The binder covers an exposed strand, an adjacent helix and nearby loops on its target, an F5/8 type C domain-containing protein from Streptomyces. All structures and outcomes here come from computation, with no experimental measurement.

Target: MTDIYFRSVGRDSVLLLNVPPDTDGLLPAADVARLREFRGRIDRELPEDLARGARTAAAPGCLTVDLGMEREVDRIRLAEDIRHGQQIEGFAVEAETDGEWSQVAAAGTVGASRILLLAAPVRARRWRVRVTAARAAVHIAEFGLYRSRN

Starting minibinder: SMTRAVERLADRNPGALLVDIPHEPNGPPIQVLFIPVVDDGEPYELIVVYNPYAPEDERLRIFLFDDDGNEVPAEFLAFLDEDGDLRIYRIN

Predicted complex (target, then binder):
């Protein structure tokens, strides 16, 4: 049925089928009720940023944060300073354990706000975001580290 | 790719929030994109969910919510244009 509607309306058509709710292969908040719950957890009940007031070190394409002690992290927030435009085209977030850096997340752009959920908490003292591709000079406005309360 | 198209859509919309949800250890994330929109002076939130692990015809899901958090019944046309940019139109 979906294939028939796509072909019947053509590539210039303004009509697509209703996009039905579907929880298969998604986080538990894929249906309407779960999206509201997820939205609330993201917006209103975020825990304290563990990196607030932490020592930072900036190098070309790399921002490192030292939390002062090992902390568990399962959420990461990144933001570019949009006054300098959106420049990041690829990045990785890494955590240092036992003297070695390991990637915990990666994506393309950051933009005005991006949140990365981790599959499991990662315990580390030193964290960094490494820009692997960019259009021009990068200005990171936020590198927040969080442990969800649940 | 749709993953990059969702990123570019986020970048084109001020105030957008893109959330990456891990699914497979070394696979792409499920993306949930929250876009503030205004229609006739009223604020709404468009939510674009891209799940690369779903069947092809179920990978992209689009929702509209009012400022009270209630889902607004809506139908959408969505496609990648010639430049690979995701275009979304409400059709009702």
């Amino acid at each position: 049925m979906t294939d028939i509607y796509f072909r019947s309306v053509g590539r210039d058509s303004v009509l697509l089928l209703n996009v039905p709710p579907d929880t298969d292969g998604l986080l538990p908040a894929a249906d309407v009720a779960r999206l509201r719950e997820f939205r609330g957890r993201i917006d209103r009940e975020l825990p304290e940023d563990l990196a607030r007031g932490a020592r930072t070190a900036a190098a070309p394409g790399c921002l490192t944060v030292d939390l002062g002690m090992e902390r568990e992290v399962d959420r990461i927030r990144l933001a570019e300073d949009i006054r300098h435009g959106q420049q990041i085209e690829g990045f990785a977030v890494e955590a240092e354990t036992d003297g070695e850096w390991s990637q915990v997340a990666a994506a393309g752009t950051v933009g005005a706000s991006r949140i990365l959920l981790l599959a499991a908490p990662v315990r580390a003292r030193r964290w960094r975001v490494r820009v692997t591709a960019a259009r021009a000079a990068v200005h990171i406005a936020e590198f927040g580290l969080y442990r969800s309360r649940n | 790719s749709m993953t990059r198209a969702v990123e570019r859509l986020a970048d084109r919309n001020p105030g957008a929030l893109l959330v990456d949800i891990p699914h497979e250890p070394n696979g792409p994330p499920i993306q949930v994109l929250f876009i503030p929109v205004v229609d006739d002076g009223e604020p709404y939130e468009l939510i674009v969910v891209y799940n690369p692990y779903a069947p092809e015809d179920e990978r992209l899901r689009i929702f509209l919510f009012d400022d009270d958090g209630n889902e607004v019944p809506a139908e959408f046309l969505a496609f990648l244009d010639e430049d690979g940019d995701l275009r979304i139109y409400r059709i009702n």

Mutations are always in the binder. Each variant is made from and compared with the running best, initially the starting design.

## Variant 1

Q: Leu18 pairs its backbone with target Ser113 and Ile115 and rests against Arg114, while Val32 touches target Phe38. What does Leu18Tyr + Val32Ala do?

A: Predicted affinity is much lower, and no reliable binding mode emerges. Tyrosine may crowd the paired strands, or alanine may leave a gap beside target Phe38.

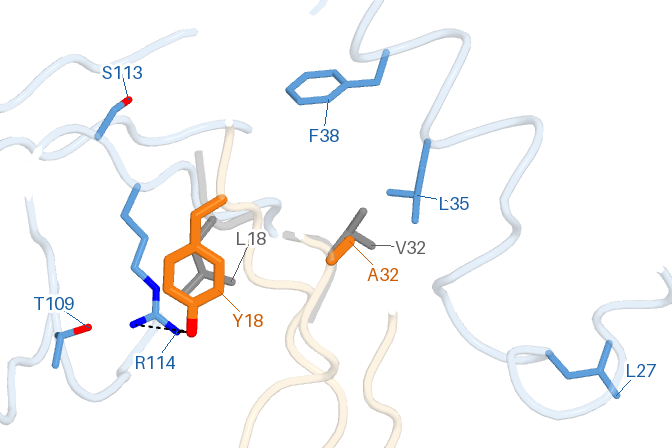
Leu18Tyr + Val32Ala near target Phe38, Ser113 and Arg114, with old side chains gray, new ones orange and target residues blue. These views use one predicted model apiece and draw its polar contacts as dashes; some don't hold up in repeat predictions, and the text doesn't count them.

## Variant 2

Q: In the binder's loops, Ala16 grazes target Ala112 and Ser113, and Asn70 grazes target Arg36. How does Ala16Leu + Asn70Gln fare?

A: Predicted affinity falls sharply. The binder shifts, Gln70 finds no steady partner, and binder Val32 leaves target Phe38. The longer side chains may disturb the fit indirectly.

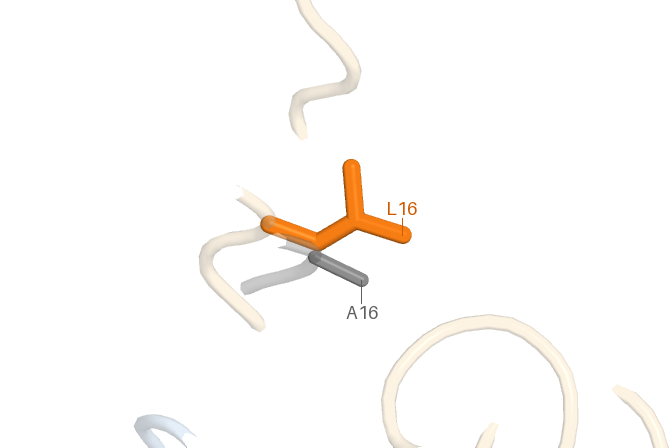
Ala16Leu, with no target residue close enough to draw.

## Variant 3

Q: Leu18 and Asp20 both pair with the target strand, Asp20 also forming a salt bridge to target Arg114. Leu60 skims target Val19. What follows from Leu18Phe + Asp20Glu + Leu60Glu?

A: The result is far lower predicted affinity, with placement uncertain. Glu20 keeps the charge but may overreach, though the bulkier Phe18 or newly charged Glu60 could equally be responsible.

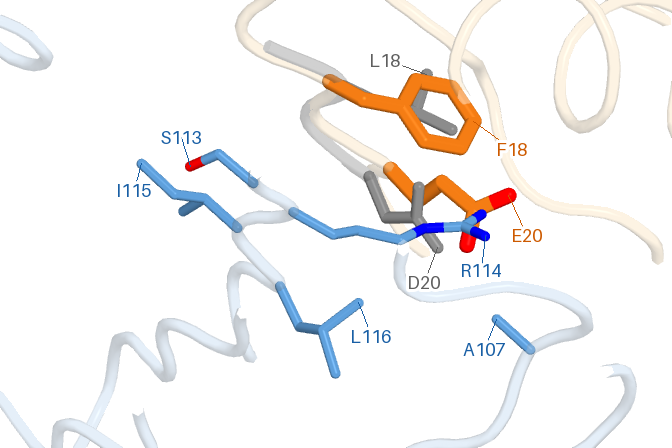
Asp20Glu + Leu18Phe laid onto the earlier pose, near target Ser113, Arg114 and Ile115.

## Variant 4

Q: Ile30 brushes target Leu27, and Ala74 has no steady target contact. What about Ile30Tyr + Ala74Thr?

A: Predicted affinity is about the same. Tyr30 has no lasting partner and Thr74 only brushes target Pro20 and Pro21, suggesting that both positions are peripheral.

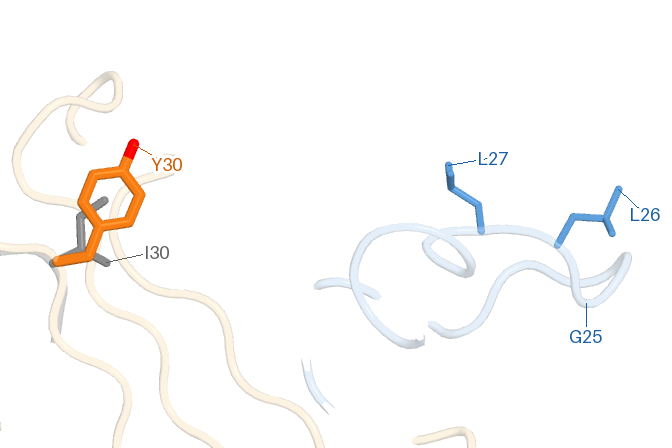
Ile30Tyr near target Gly25, Leu26 and Leu27.

## Variant 5

Q: Leu17 lies against target Ser113 and Ile115, and Val32 against target Phe38. What happens with Leu17Ala + Val32Thr?

A: Predicted affinity is far lower, and the binder cannot be placed with confidence. Both mutations remove nonpolar surface, which probably matters beside the target's hydrophobic Ile115 and Phe38.

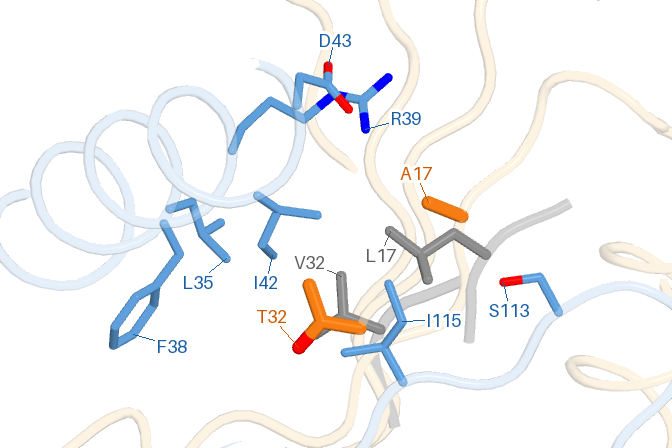
Leu17Ala + Val32Thr near target Phe38, Ser113 and Ile115.

## Variant 6

Q: Arg4 forms a salt bridge with target Glu89. Glu7 forms one with target Arg114 and hydrogen-bonds to the Gly108 backbone. Asn51 grazes target Leu26. What does Arg4Glu + Glu7Gln + Asn51Gln do?

A: Much lower predicted affinity results, without a dependable pose. Neither salt bridge can survive these mutations, and Glu4 may repel target Glu89.

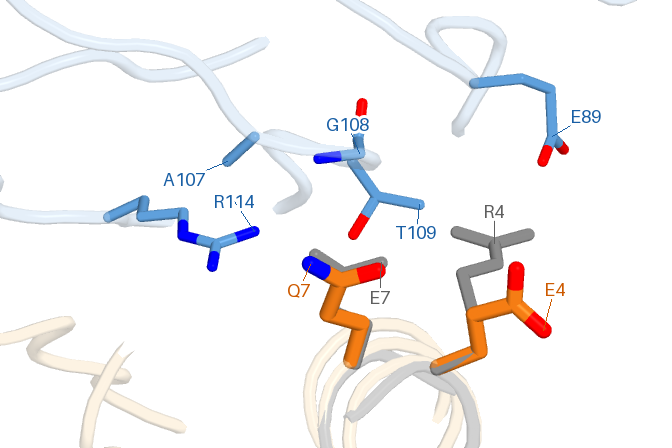
Glu7Gln + Arg4Glu laid onto the earlier pose, near target Glu89, Gly108 and Arg114.

## Variant 7

Q: Leu17 touches target Ser113 and Ile115, while Asn70 just reaches target Arg36. How does Leu17Phe + Asn70Thr compare?

A: Predicted affinity drops steeply. Phe17 keeps both contacts and adds target Arg39, but the binder moves and Thr70 has no steady partner. The ring may be too bulky, although both variants replacing Asn70 also do poorly.

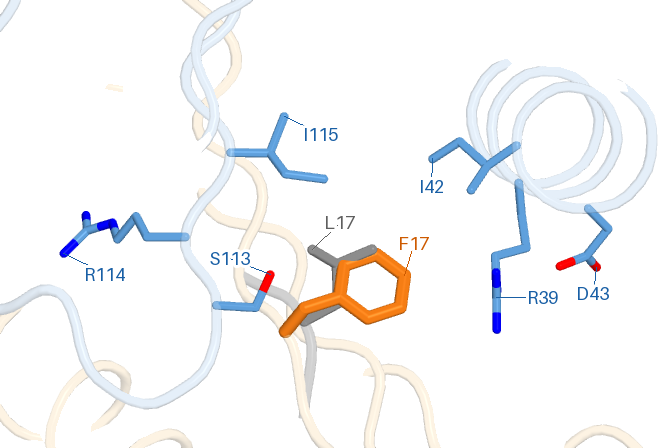
Leu17Phe near target Arg39, Ser113 and Ile115.

## Variant 8

Q: Arg61 skims target Pro20, Thr23 and Ala30, and Phe76 has no steady partner. What comes of Arg61Lys + Phe76Trp?

A: Predicted affinity hardly changes. Lys61 forms a salt bridge with target Asp31 and Trp76 meets target Phe6, while binder Glu71 leaves target Val32. Gains and losses may cancel.

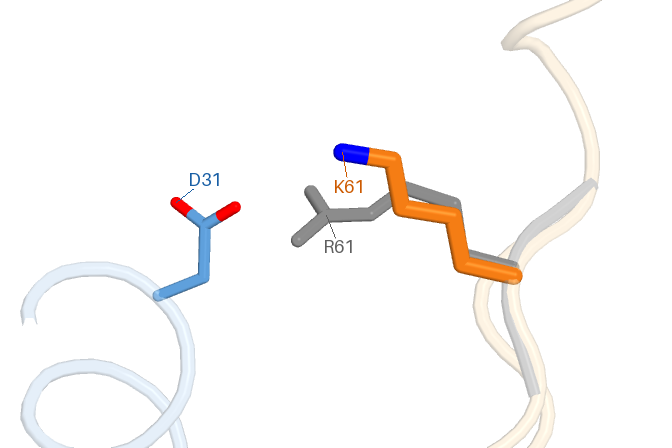
Arg61Lys near target Asp31, with the old binder laid onto the new pose.

## Variant 9

Q: Asp11 touches target Gln86 and hydrogen-bonds to Thr109. Leu18 pairs with the target strand, and Val19 nestles against target Phe38, Ile115 and Leu117. What does Asp11Asn + Leu18Val + Val19Ala do?

A: Predicted affinity is much lower. Val18 preserves the pairing, but Asn11 loses target Thr109 and Ala19 reaches only target Phe38. An underfilled hydrophobic patch is a plausible cause, though no mutation is isolated.

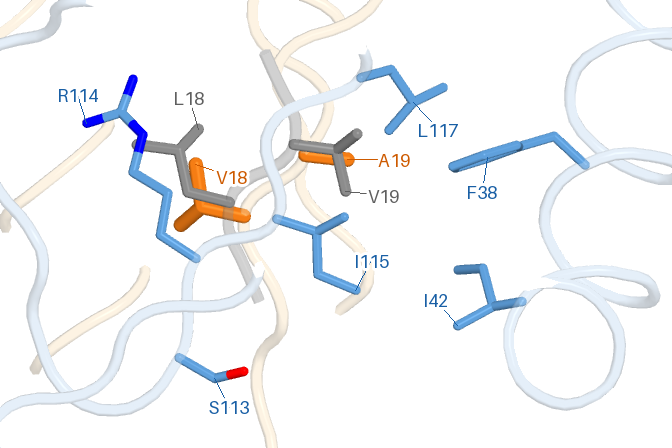
Leu18Val + Val19Ala near target Phe38, Ile115 and Leu117.

## Variant 10

Q: Leu18 makes backbone hydrogen bonds to target Ser113 and Ile115, Phe65 contacts target Val32, and Ile91 has no steady partner. What about Leu18Pro + Phe65Ile + Ile91Leu?

A: A large fall in predicted affinity comes with no trustworthy pose. Proline lacks the backbone NH used in strand pairing, making it a likely culprit, and the smaller Ile65 may contribute.

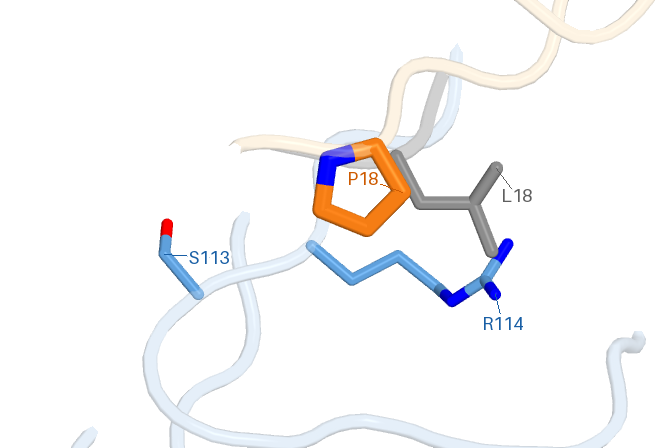
Leu18Pro near target Ser113 and Arg114.

## Variant 11

Q: Ala16 lightly touches target Ala112 and Ser113, while Ile91 makes no lasting target contact. How does Ala16Phe + Ile91Phe fare?

A: Predicted affinity is lower. Neither ring gains a firm contact. As the binder shifts, its Leu18 loses the backbone bond to target Ser113 and its Val32 leaves target Phe38. As with Ala16Leu, bulk just before the binder's strand may disturb its seating.

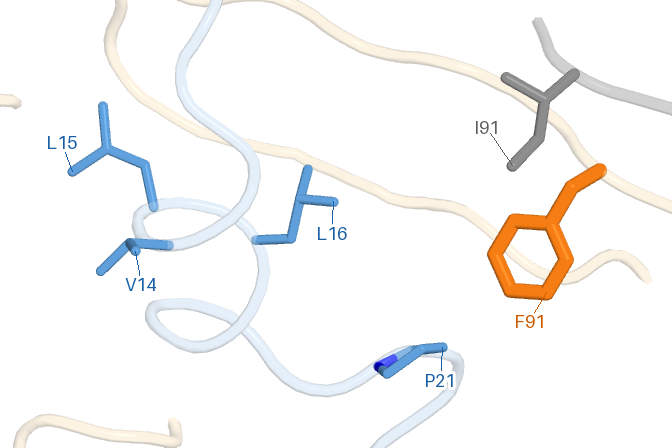
Ile91Phe near target Val14, Leu15, Leu16 and Pro21.

## Variant 12

Q: Glu7 bonds to target Gly108 and Arg114, and Ala78 has no steady partner. What follows from Glu7Lys + Ala78Asp?

A: Predicted affinity is far lower, leaving the binding mode unresolved. Lysine would put a positive charge beside target Arg114, probably replacing attraction with repulsion. Asp78 may add its own cost.

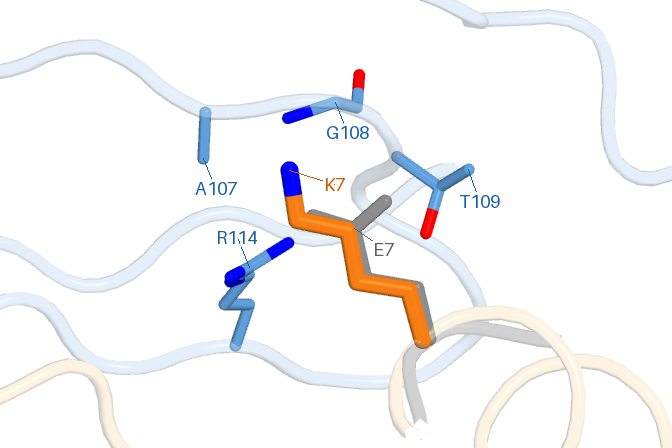
Glu7Lys laid onto the earlier pose, near target Gly108, Thr109 and Arg114.

## Variant 13

Q: Gln31 grazes target Arg114, and Ala78 makes no lasting target contact. What does Gln31Leu + Ala78Ser do?

A: Predicted affinity is higher, and this variant becomes the running best. Leu31 still only grazes target Arg114, and Ser78 brushes target Leu17. Binder Glu7 now touches target Thr109, while binder Asp11 loses its hydrogen bond there. These small changes do not clearly explain the gain.

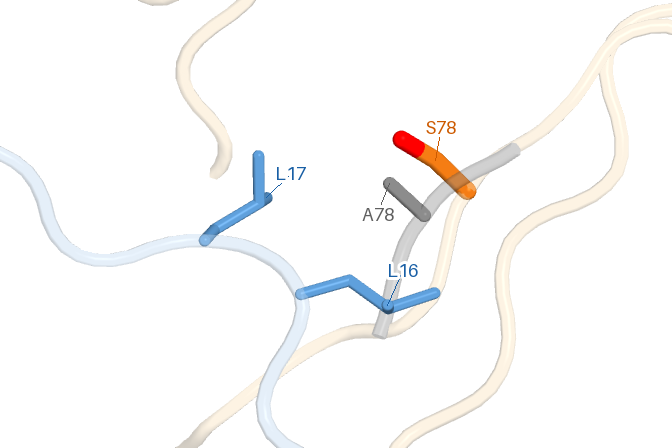
Ala78Ser near target Leu16 and Leu17.

## Variant 14

Q: In the running best, Arg4 hydrogen-bonds to the backbone of target Glu89, and Phe34 lies against target Phe38 and Arg39. What about Arg4Tyr + Phe34Ile?

A: Predicted affinity stays roughly level. Tyr4 only skims target Glu89 and Arg135, and Ile34 keeps just target Arg39. New contacts, from binder Val19 to target Ile115 and binder Asn70 to target Arg36, may compensate.

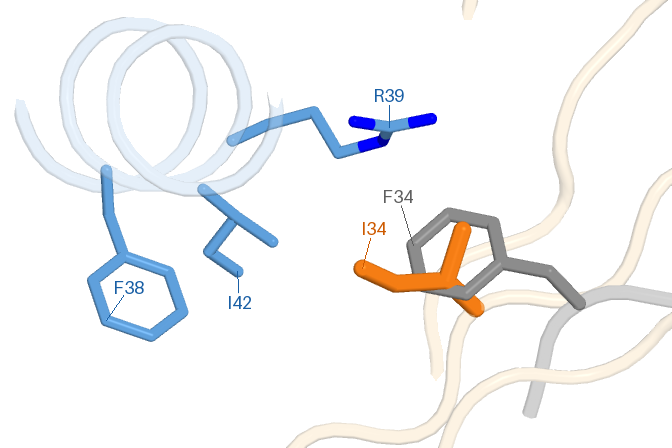
Phe34Ile near target Phe38, Arg39 and Ile42.

## Variant 15

Q: Asn13 hydrogen-bonds to target Thr2, Ile88 pairs with the backbone of target Tyr5, and Ile91 touches target Val9. How does Asn13His + Ile88Val + Ile91Tyr compare?

A: There is little change in predicted affinity. His13 and Tyr91 have no steady partners, and Val88 touches target Phe6 instead. The old contacts with the target's N-terminal stretch appear dispensable.

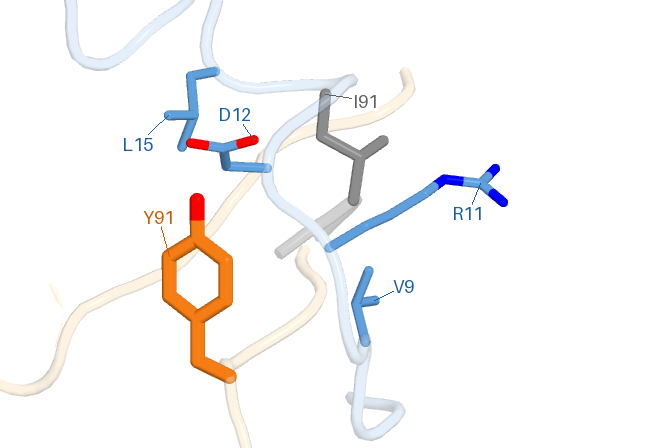
Ile91Tyr near target Val9, Arg11, Asp12 and Leu15, with the old binder laid onto the new pose.

## Variant 16

Q: Glu7 engages target Gly108, Thr109 and Arg114, while Glu75 and Asn92 have no steady partners. What happens with Glu7Thr + Glu75Leu + Asn92Leu?

A: The variant has much lower predicted affinity. Thr7 retains only target Thr109, Leu75 meets target Ser8, and Leu92 brushes target Tyr5. Short, neutral threonine cannot form the salt bridge, which probably contributes to the drop.

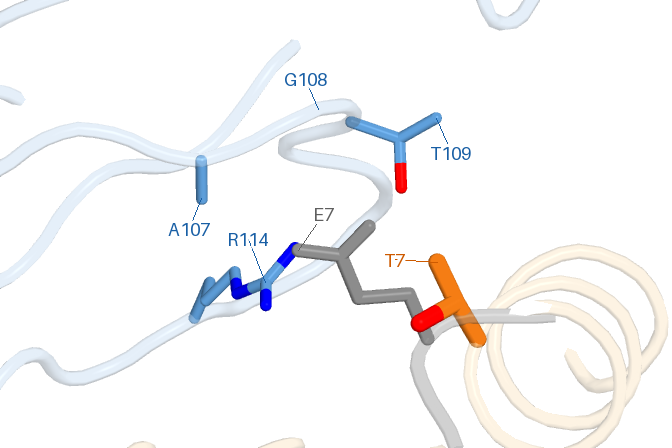
Glu7Thr near target Gly108, Thr109 and Arg114.

## Variant 17

Q: Asp11 rests against target Gln86, while Ala10 and Asn26 make no lasting target contact. What comes of Ala10Gly + Asp11Ala + Asn26Gly?

A: Predicted affinity rises, making this the new running best. Ala11 touches both target Gln86 and Thr109, while neither glycine has a steady partner. Binder Arg4 regains its salt bridge to target Glu89, and binder Glu7 adds a backbone hydrogen bond to target Thr109. Smaller residues may let the binder's helix settle closer, but the credit cannot be divided.

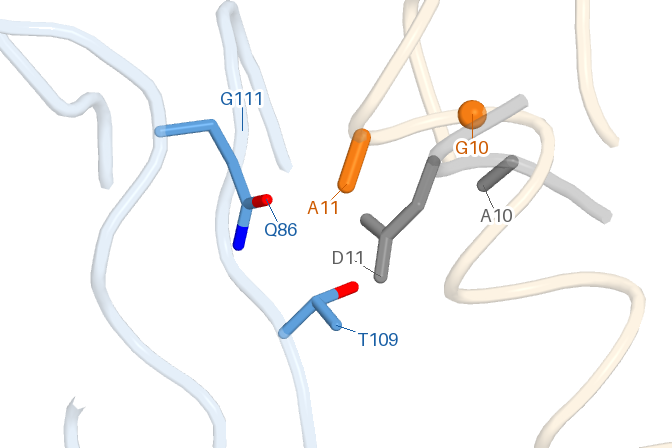
Asp11Ala + Ala10Gly near target Gln86, Thr109 and Gly111.

## Variant 18

Q: Glu7 bonds to target Gly108, Thr109 and Arg114. Arg8 grazes target Thr109, and Phe34 contacts target Phe38 and Arg39. What does Glu7Asn + Arg8Thr + Phe34Leu do?

A: Predicted affinity ends up lower. Asn7 hydrogen-bonds to target Thr109 and Arg114 but loses Gly108 and the salt bridge. Thr8 has no steady partner, Leu34 keeps only target Arg39, and binder Arg4 loses its salt bridge. Since Ile34 was tolerated earlier, the missing charge at position 7 is the likelier cause.

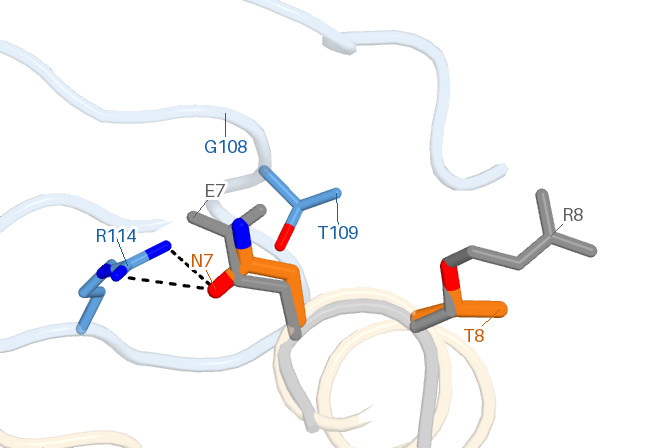
Glu7Asn + Arg8Thr near target Gly108, Thr109 and Arg114, with the old binder laid onto the new pose.

## What the target wants

The best design overall is variant 17, carrying Ala10Gly + Asp11Ala + Asn26Gly + Gln31Leu + Ala78Ser. Its predicted affinity is far higher than the starting design's, and its interface is modelled with confidence.

Final sequence: SMTRAVERLGARNPGALLVDIPHEPGGPPILVLFIPVVDDGEPYELIVVYNPYAPEDERLRIFLFDDDGNEVPAEFLSFLDEDGDLRIYRIN

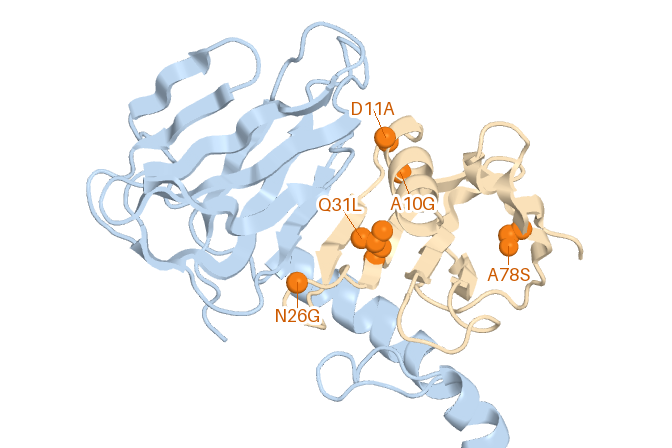
The final complex, with the target pale blue, the binder pale orange and side chains that differ from the start as orange spheres.

Because mutations came in groups, single-position lessons remain inferences. The predictions favor a binder strand whose Leu18 and Asp20 pair with the backbone of target Ser113, Ile115 and Leu117. They also favor acidic side chains at binder positions 7 and 20, flanking target Arg114.

Medium-sized hydrophobic residues suit binder positions 17, 19 and 32, covering target Ile115, Leu117 and Phe38. Binder Phe63 and Phe65 extend that cover along the target helix. Small residues appear to suit binder positions 10, 11 and 16, while positions 4 and 34 allow some variation.

The predictions argue against neutralizing or reversing the charge of binder Glu7, replacing its Leu18 or Asn70, shrinking its hydrophobic contacts at 17, 19 and 32, or adding bulk at 16. Extra contacts around the rim do not reliably raise predicted affinity.